# Fitting a nanobody to the helix and strands of an acylphosphatase

How does a binder grip a surface crowded with charged side chains that water already serves well? This site on an acylphosphatase from Chitiniphilus spans a helix and neighbouring strands, mixing acidic and basic groups with a few rings and aliphatic side chains. Polar groups that become buried need new partners.

Target sequence: MIARKLRIHGRVQGVGFRYSAWLEAKRLQVAGWVRNRRDGSVELYLLGEADAVAQLEDWAHRGPNAAYVENVEAEDSDIEDCAGFAERPTV

Starting nanobody sequence: DVQLVESGGGLVNPGGSLRLSCAASGRTSGIFLMGWFRQAPGKEREFVVAITRGGYTIDAVSLEGRFTISRDNAKNTVYLQINSLRPEDTAVYYCASKGLPRSGSSIRPENYEYWGQGTLVTVSS

The predicted pose of the binder on its target:
Amino acid sequence: MIARKLRIHGRVQGVGFRYSAWLEAKRLQVAGWVRNRRDGSVELYLLGEADAVAQLEDWAHRGPNAAYVENVEAEDSDIEDCAGFAERPTV
Amino acid sequence: DVQLVESGGGLVNPGGSLRLSCAASGRTSGIFLMGWFRQAPGKEREFVVAITRGGYTIDAVSLEGRFTISRDNAKNTVYLQINSLRPEDTAVYYCASKGLPRSGSSIRPENYEYWGQGTLVTVSS
Repeated sequence: MIARKLRIHGRVQGVGFRYSAWLEAKRLQVAGWVRNRRDGSVELYLLGEADAVAQLEDWAHRGPNAAYVENVEAEDSDIEDCAGFAERPTV
Repeated sequence: DVQLVESGGGLVNPGGSLRLSCAASGRTSGIFLMGWFRQAPGKEREFVVAITRGGYTIDAVSLEGRFTISRDNAKNTVYLQINSLRPEDTAVYYCASKGLPRSGSSIRPENYEYWGQGTLVTVSS
């Protein structure tokens, strides 16, 4: 079990990114959360098996077809108590 | 302990095309992201395009889709297809790779560990 935190920059809000991330997390059995940030970025917290987390992180470099990802900032994170994958309020 | 070797640079006419190659050798299993940067005379090295291990790509917006990256996993090689070449594309093109740990920016040169020697692309005016 590892935890990763991502910040996705570009045209990534209003394009179905959060919904698509939820679908990918469900398919890959990755827990965590996704939210929009007021600066226009999308923030992801990913918790799961290392290979599954890596696959979701890999996908996030592209996102859904309507997205245009310009940059991904990534880091290791502390493990939070998450049972599933949820959308969180915009901050 | 990754070696990157670029090839394919040269002199081309405006509107032409080139394909650059970057072959990776050494401890390539740790590579997460491979990409291309360029440096024109008197300018800082700028991001062009990168590709993840899973085949997902990030492009510089300012290049208007004229630069396409692809990968041959069997050869540990990435290719940069440059179309509709313009004089302002004249630069040394560098291949770079980013491995573990995968922290930091996908587009900033300081977050890439290994670099090739560069290959010169000159577009005549």

All structures and binding effects here come from computation, not observation. Numbering is sequential along each chain and follows no antibody scheme. Every mutation is in the nanobody, and each mutant is made from and compared with the parent, the best design so far.

## The helix face and the strand edge

What happens with F32Q and S106Q together? Phe32 in CDR1 rests against the target's His61, while Ser106 in CDR3 hydrogen-bonds to the target's Asn71 and Val72. The pair is predicted to weaken binding. The mutant has no reliable placement, perhaps because it gives up both a ring contact and a small, closely fitted serine.

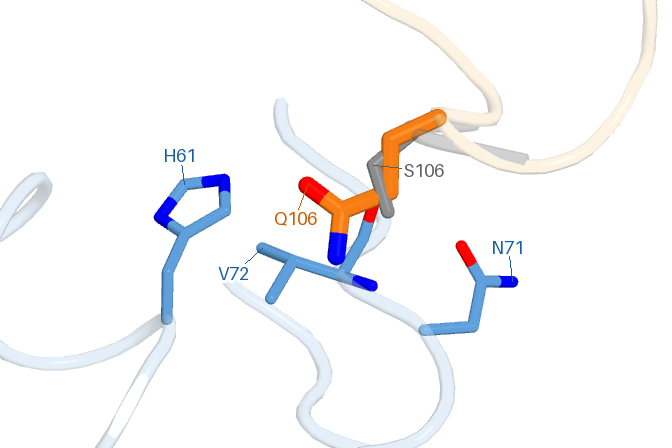
S106Q overlaid on the parent's pose near target His61, Asn71 and Val72, with the old side chain gray, the new one orange and target residues blue. Here and below, any dashes link polar atoms that lie close in one sampled model; a bond that most other predictions lack is treated as absent in the text.

How does T52I fare? Thr52 in CDR2 hydrogen-bonds to the target's Asp58 and lies against it and His61. The score is about level, so the parent stays. Isoleucine keeps the packing without the hydrogen bond, and the nanobody shifts. New bonds to the target's Asp58, His61 and Arg62 may offset lost contacts with its Glu70 and Ala74.

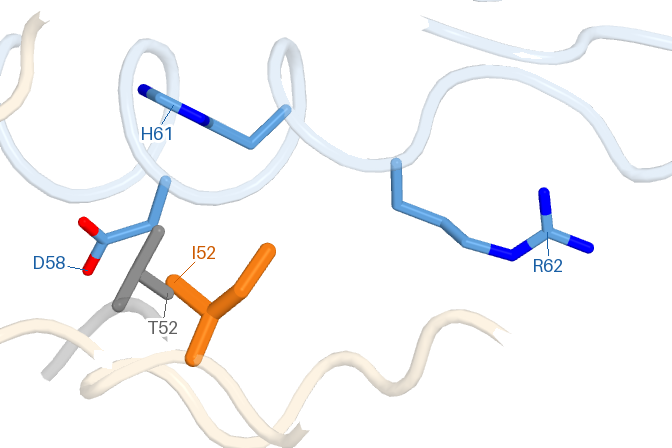
T52I beside target Asp58, His61 and Arg62.

What does F32E do? It again replaces the ring against the target's His61, this time with no other change. It is expected to hurt badly, and no dependable pose emerges. Besides removing aromatic packing, glutamate probably brings an unwelcome negative charge near the target's Glu57 and Asp58.

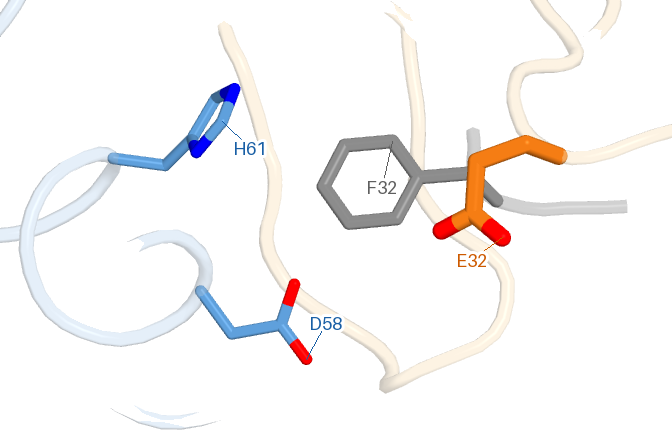
F32E beside target Asp58 and His61.

What about G55L with Y56R in CDR2? Gly55 only grazes the target's Asp58, while Tyr56 lies across Asp58, Trp59 and Arg62. This mutant is predicted to strengthen binding and becomes the parent. Arg56 forms a salt bridge with Asp58 and rests on Trp59, His61 and Arg62, whereas Leu55 remains peripheral. Arginine's combination of charge and a long packing surface is the likelier cause, though the mutations are not tested separately.

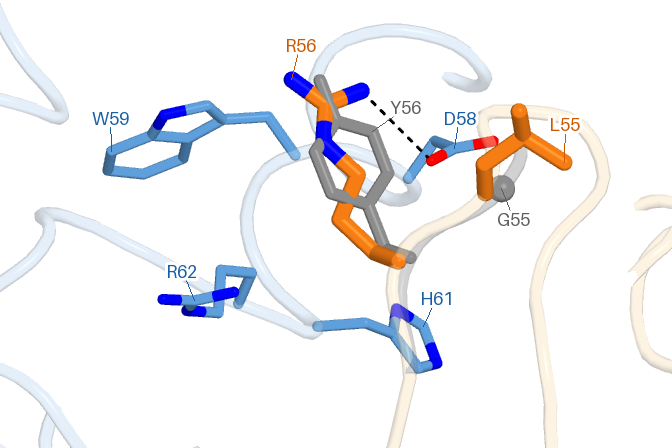
Y56R and G55L with target Asp58, Trp59, His61 and Arg62.

## The loops spanning the helix and Arg4

How do L33S and S103Y affect the complex? Leu33 in CDR1 brushes the target's His61, and Ser103 in CDR3 sits against its Glu75. The mutant is far inferior by the score, with no trustworthy binding geometry. Tyrosine may be too bulky here, or the loss of leucine may loosen CDR1.

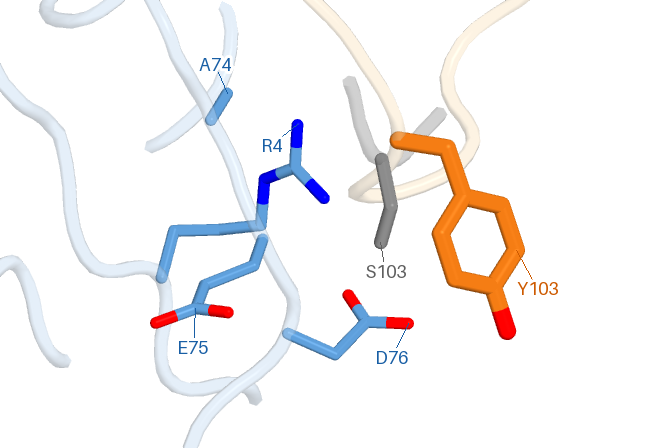
S103Y overlaid on the parent's pose near target Arg4, Ala74, Glu75 and Asp76.

What comes of pairing G54V with R56K? The backbone of the nanobody's Gly54 hydrogen-bonds to the target's Asp58, which is also Arg56's salt-bridge partner. Predicted binding weakens sharply, and the pose becomes uncertain. Valine could distort a turn that relies on glycine, while lysine keeps the charge but lacks arginine's flat guanidinium group.

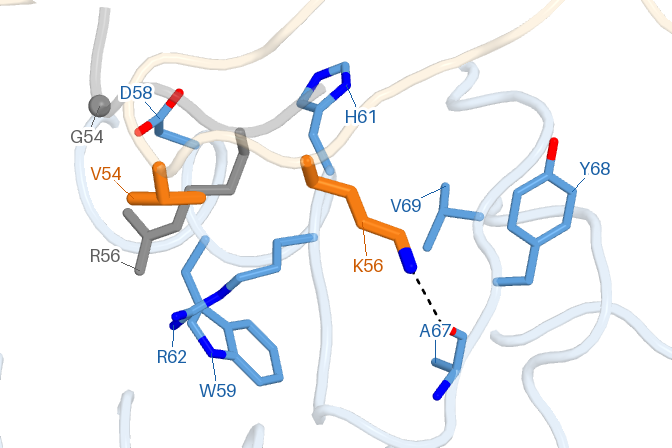
R56K and G54V with target Asp58, Trp59, His61, Arg62 and Ala67 through Val69.

And R53G with R102K? Arg53 in CDR2 makes marginal contact with the target's Asp58, and Arg102 in CDR3 bonds through its backbone to the target's Arg4. These mutations are expected to hurt greatly, and the mutant finds no convincing pose. The old contacts explain little, since lysine could make the same backbone bond. Losing a positive charge near the acidic helix may contribute.

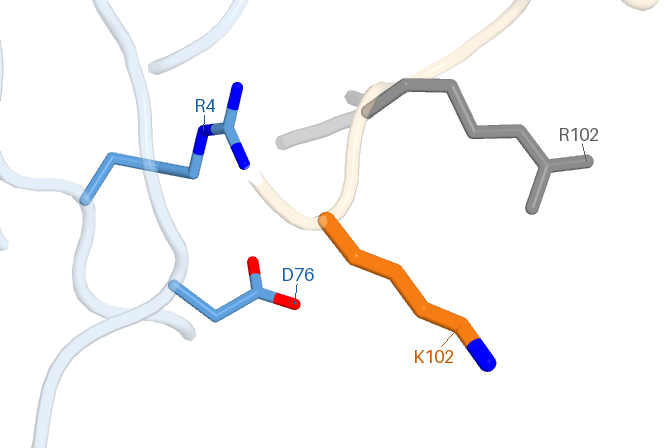
R102K overlaid on the parent's pose near target Arg4 and Asp76.

What follows from I58L and L100I? Ile58 in CDR2 nestles against the target's His61, Val69 and Glu70, while Leu100 in CDR3 scarcely reaches its Ala54. By the score, the mutant is much inferior. Its placement is unresolved, and the contacts offer no clear reason. Isoleucine's branch close to the backbone might alter the shape of CDR3.

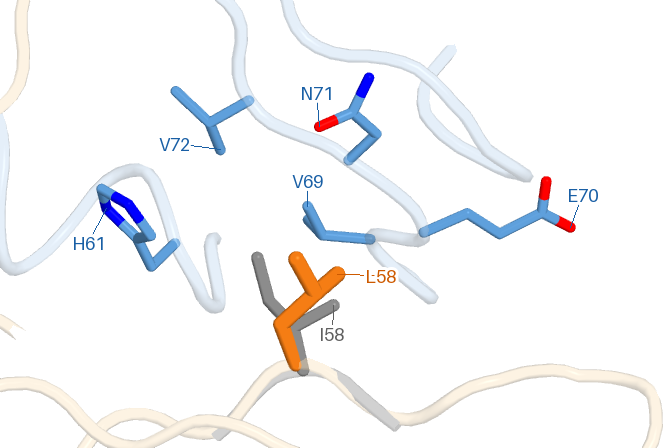
I58L overlaid on the parent's pose near target His61 and Val69 through Val72.

What does S103N do by itself? The nanobody's Ser103 simply leans on the target's Glu75. The mutation is expected to help, and it is carried forward. Asn103 hydrogen-bonds to the target's Arg4, suggesting that a slightly longer neutral side chain can reach a partner that serine misses.

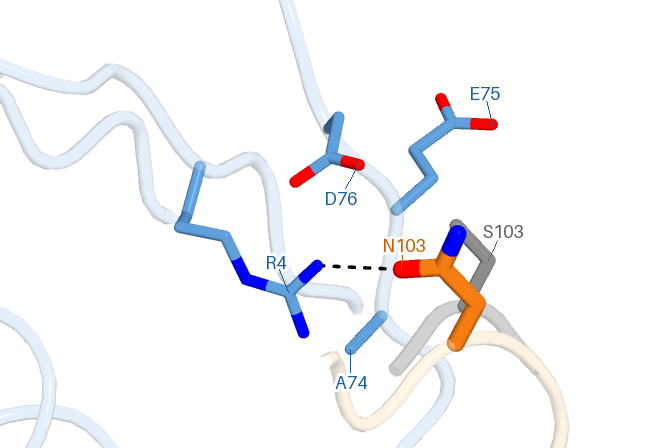
S103N beside target Arg4, Ala74, Glu75 and Asp76.

## Contacts at Asp58 and Asn71

How does the parent respond to R56T and N103Y? Arg56 holds the salt bridge to the target's Asp58, and Asn103 the hydrogen bond to its Arg4. The combination is predicted to weaken binding severely. No pose is well supported, plausibly because polar anchors in both CDR2 and CDR3 are replaced at once.

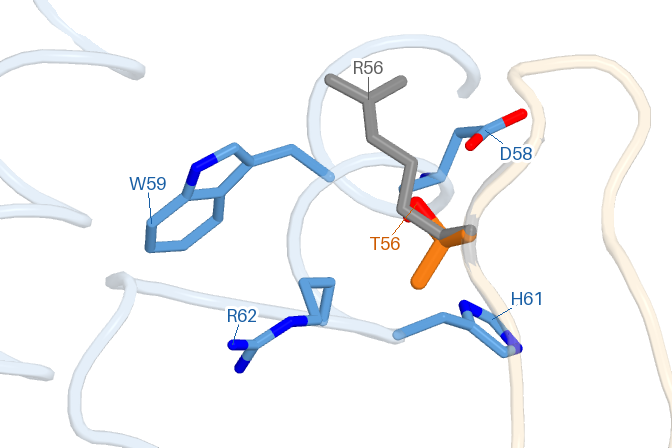
R56T overlaid on the parent's pose near target Asp58, Trp59, His61 and Arg62.

What about R56V with R108L? Arg56 covers the target helix from Asp58 to Arg62, whereas Arg108 in CDR3 has no lasting target contact. The mutant proves far inferior by the score. Val56 still touches the target's Asp58, His61 and Arg62 but loses Trp59 and the salt bridge, and the nanobody's Ile58 slips from His61 to Asn71. Leu108 stays unengaged, so position 56 is the likelier cause, although an indirect effect on CDR3 remains possible.

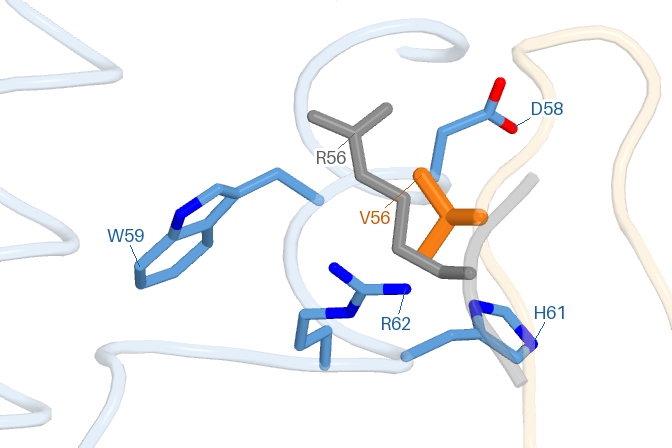
R56V beside target Asp58, Trp59, His61 and Arg62.

What happens when S106Q accompanies I107Q? Ser106 binds the target's Asn71 and Val72 through both backbone and side chain, and Ile107 rests on Asn71. The expected effect is to hurt considerably, with no reliable pose left. Glutamine can make hydrogen bonds, but its length may keep the loop from lying close to the strand.

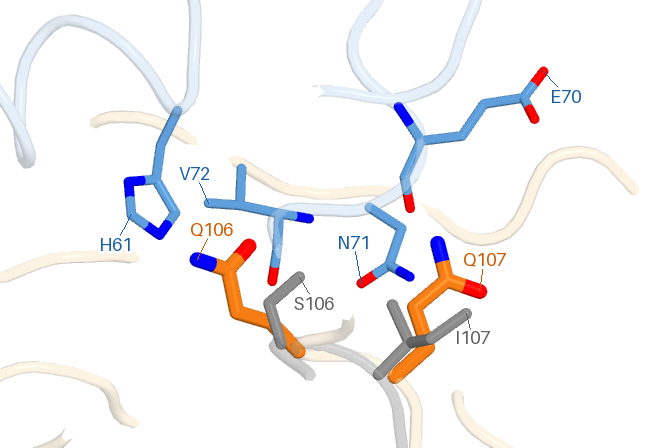
S106Q and I107Q overlaid on the parent's pose near target His61, Glu70, Asn71 and Val72.

## CDR2 and the strand from Tyr68

What does D59S change? The nanobody's Asp59 uses its backbone to hydrogen-bond to the target's Tyr68. Predicted binding is essentially unchanged, and the parent is retained. Ser59 makes the same bond, which probably explains the tolerance.

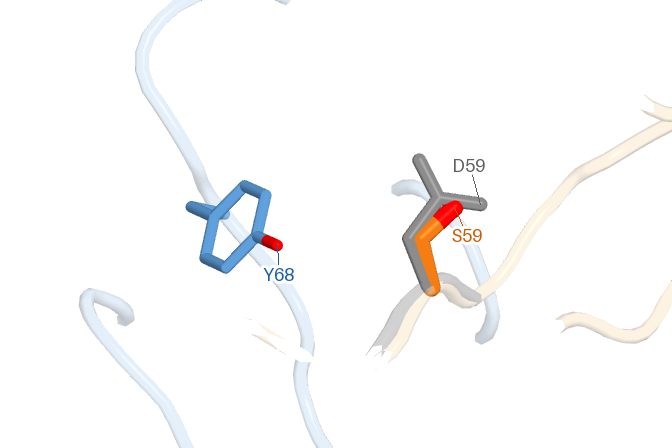
D59S beside target Tyr68.

How does I58F fare? The nanobody's Ile58 sits among the target's His61, Val69 and Glu70. This mutation is predicted to weaken binding greatly. Phe58 keeps only His61, and the nanobody's Arg56 loses its own contact with that histidine. The rigid ring seems a poor fit between helix and strand.

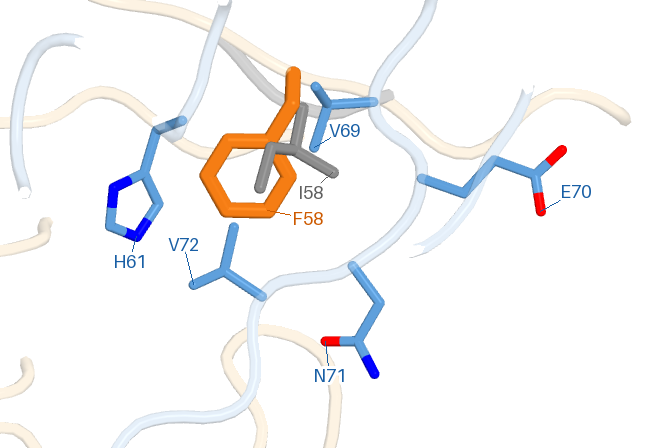
I58F beside target His61 and Val69 through Val72.

What results from R56Y with I107T? Arg56 pairs with the target's Asp58 while packing along the helix, and Ile107 leans on the target's Asn71. The mutant is expected to hurt binding substantially. Tyr56 resumes its starting contacts, without the salt bridge or His61, while Thr107 adds hydrogen bonds to Asn71. Those bonds apparently cannot make up for losing arginine, though threonine may have a cost of its own.

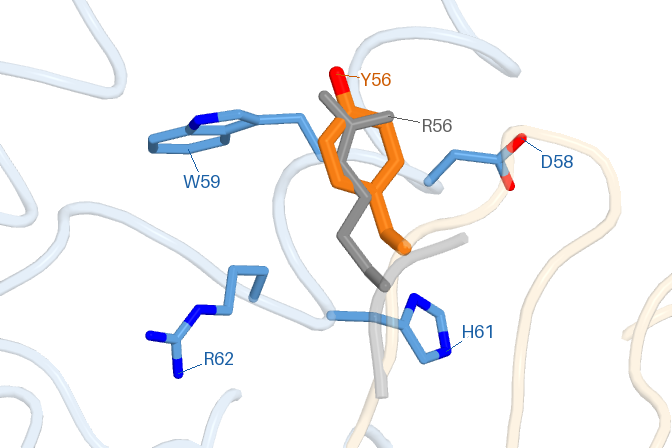
R56Y beside target Asp58, Trp59, His61 and Arg62.

What do L55G and I58L do together? The nanobody's Leu55 only skims the target's Asp58, and its Ile58 contacts the target's His61, Val69 and Glu70. The mutant is superior by the score and becomes the parent. Gly55 stays peripheral, and Leu58 keeps His61 and Val69 but leaves Glu70. In CDR1, Phe32 gains contact with the target's Glu57 and Leu33 with His61, suggesting a closer fit to the helix. Neither mutation can claim sole credit, and the earlier result with L100I suggests that leucine's value depends on the changes around it.

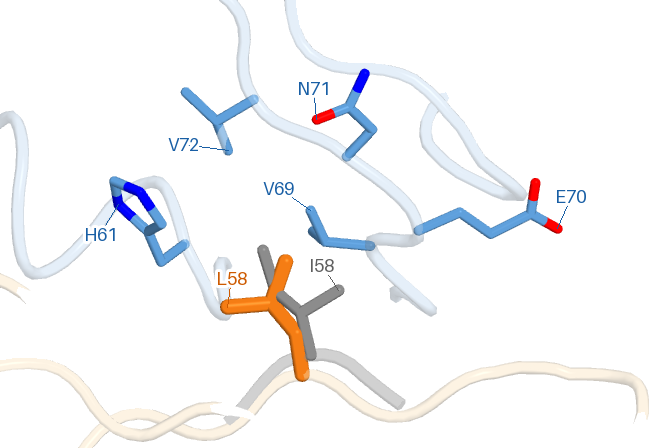
I58L beside target His61 and Val69 through Val72.

## The whole interface

The best design overall carries Y56R, I58L and S103N, with position 55 back to glycine. It is far superior to the start by the score, and its interface is modelled with confidence.

Final nanobody sequence: DVQLVESGGGLVNPGGSLRLSCAASGRTSGIFLMGWFRQAPGKEREFVVAITRGGRTLDAVSLEGRFTISRDNAKNTVYLQINSLRPEDTAVYYCASKGLPRNGSSIRPENYEYWGQGTLVTVSS

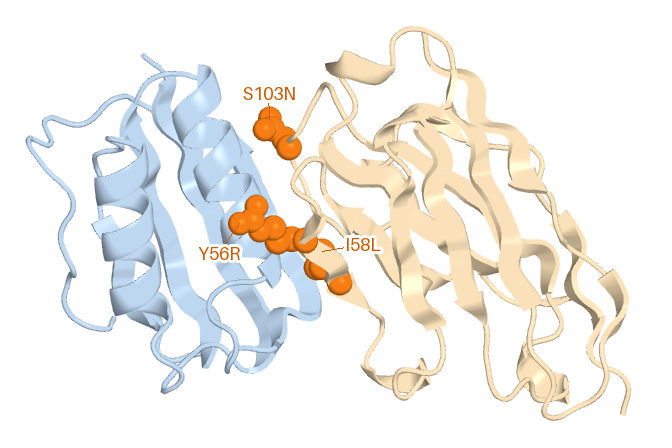
The final complex, with the target pale blue, the nanobody pale orange and side chains that differ from the start as orange spheres.

What does this target want from a binder? On the helix, the predictions favor polar partners for the target's Asp58, supplied by Arg56, Thr52 and the backbone of Gly54. Around the target's His61, they favor an aromatic ring at binder position 32 and aliphatic side chains at 33 and 58. The nanobody's Arg102 pairs with the target's Glu57, despite also lying near Arg4.

Along the strands, they favor compact, neutral CDR3 residues. Asn103 reaches the target's Arg4 and the backbone of Asp76, while Gly104 and Ser106 pair backbone to backbone with its Ala74 and Val72. Ser105 and Ile107 engage the target's Asn71, and framework Val61 rests on its Tyr68 and Glu70.

The predictions argue most directly against glutamate at binder position 32 and phenylalanine at 58. Replacing Arg56 or placing tyrosine at 103 or glutamine at 106 also fares poorly, though always alongside another mutation. There is more freedom at 52, which tolerates isoleucine with a shifted pose, and at 59, where serine preserves the backbone bond.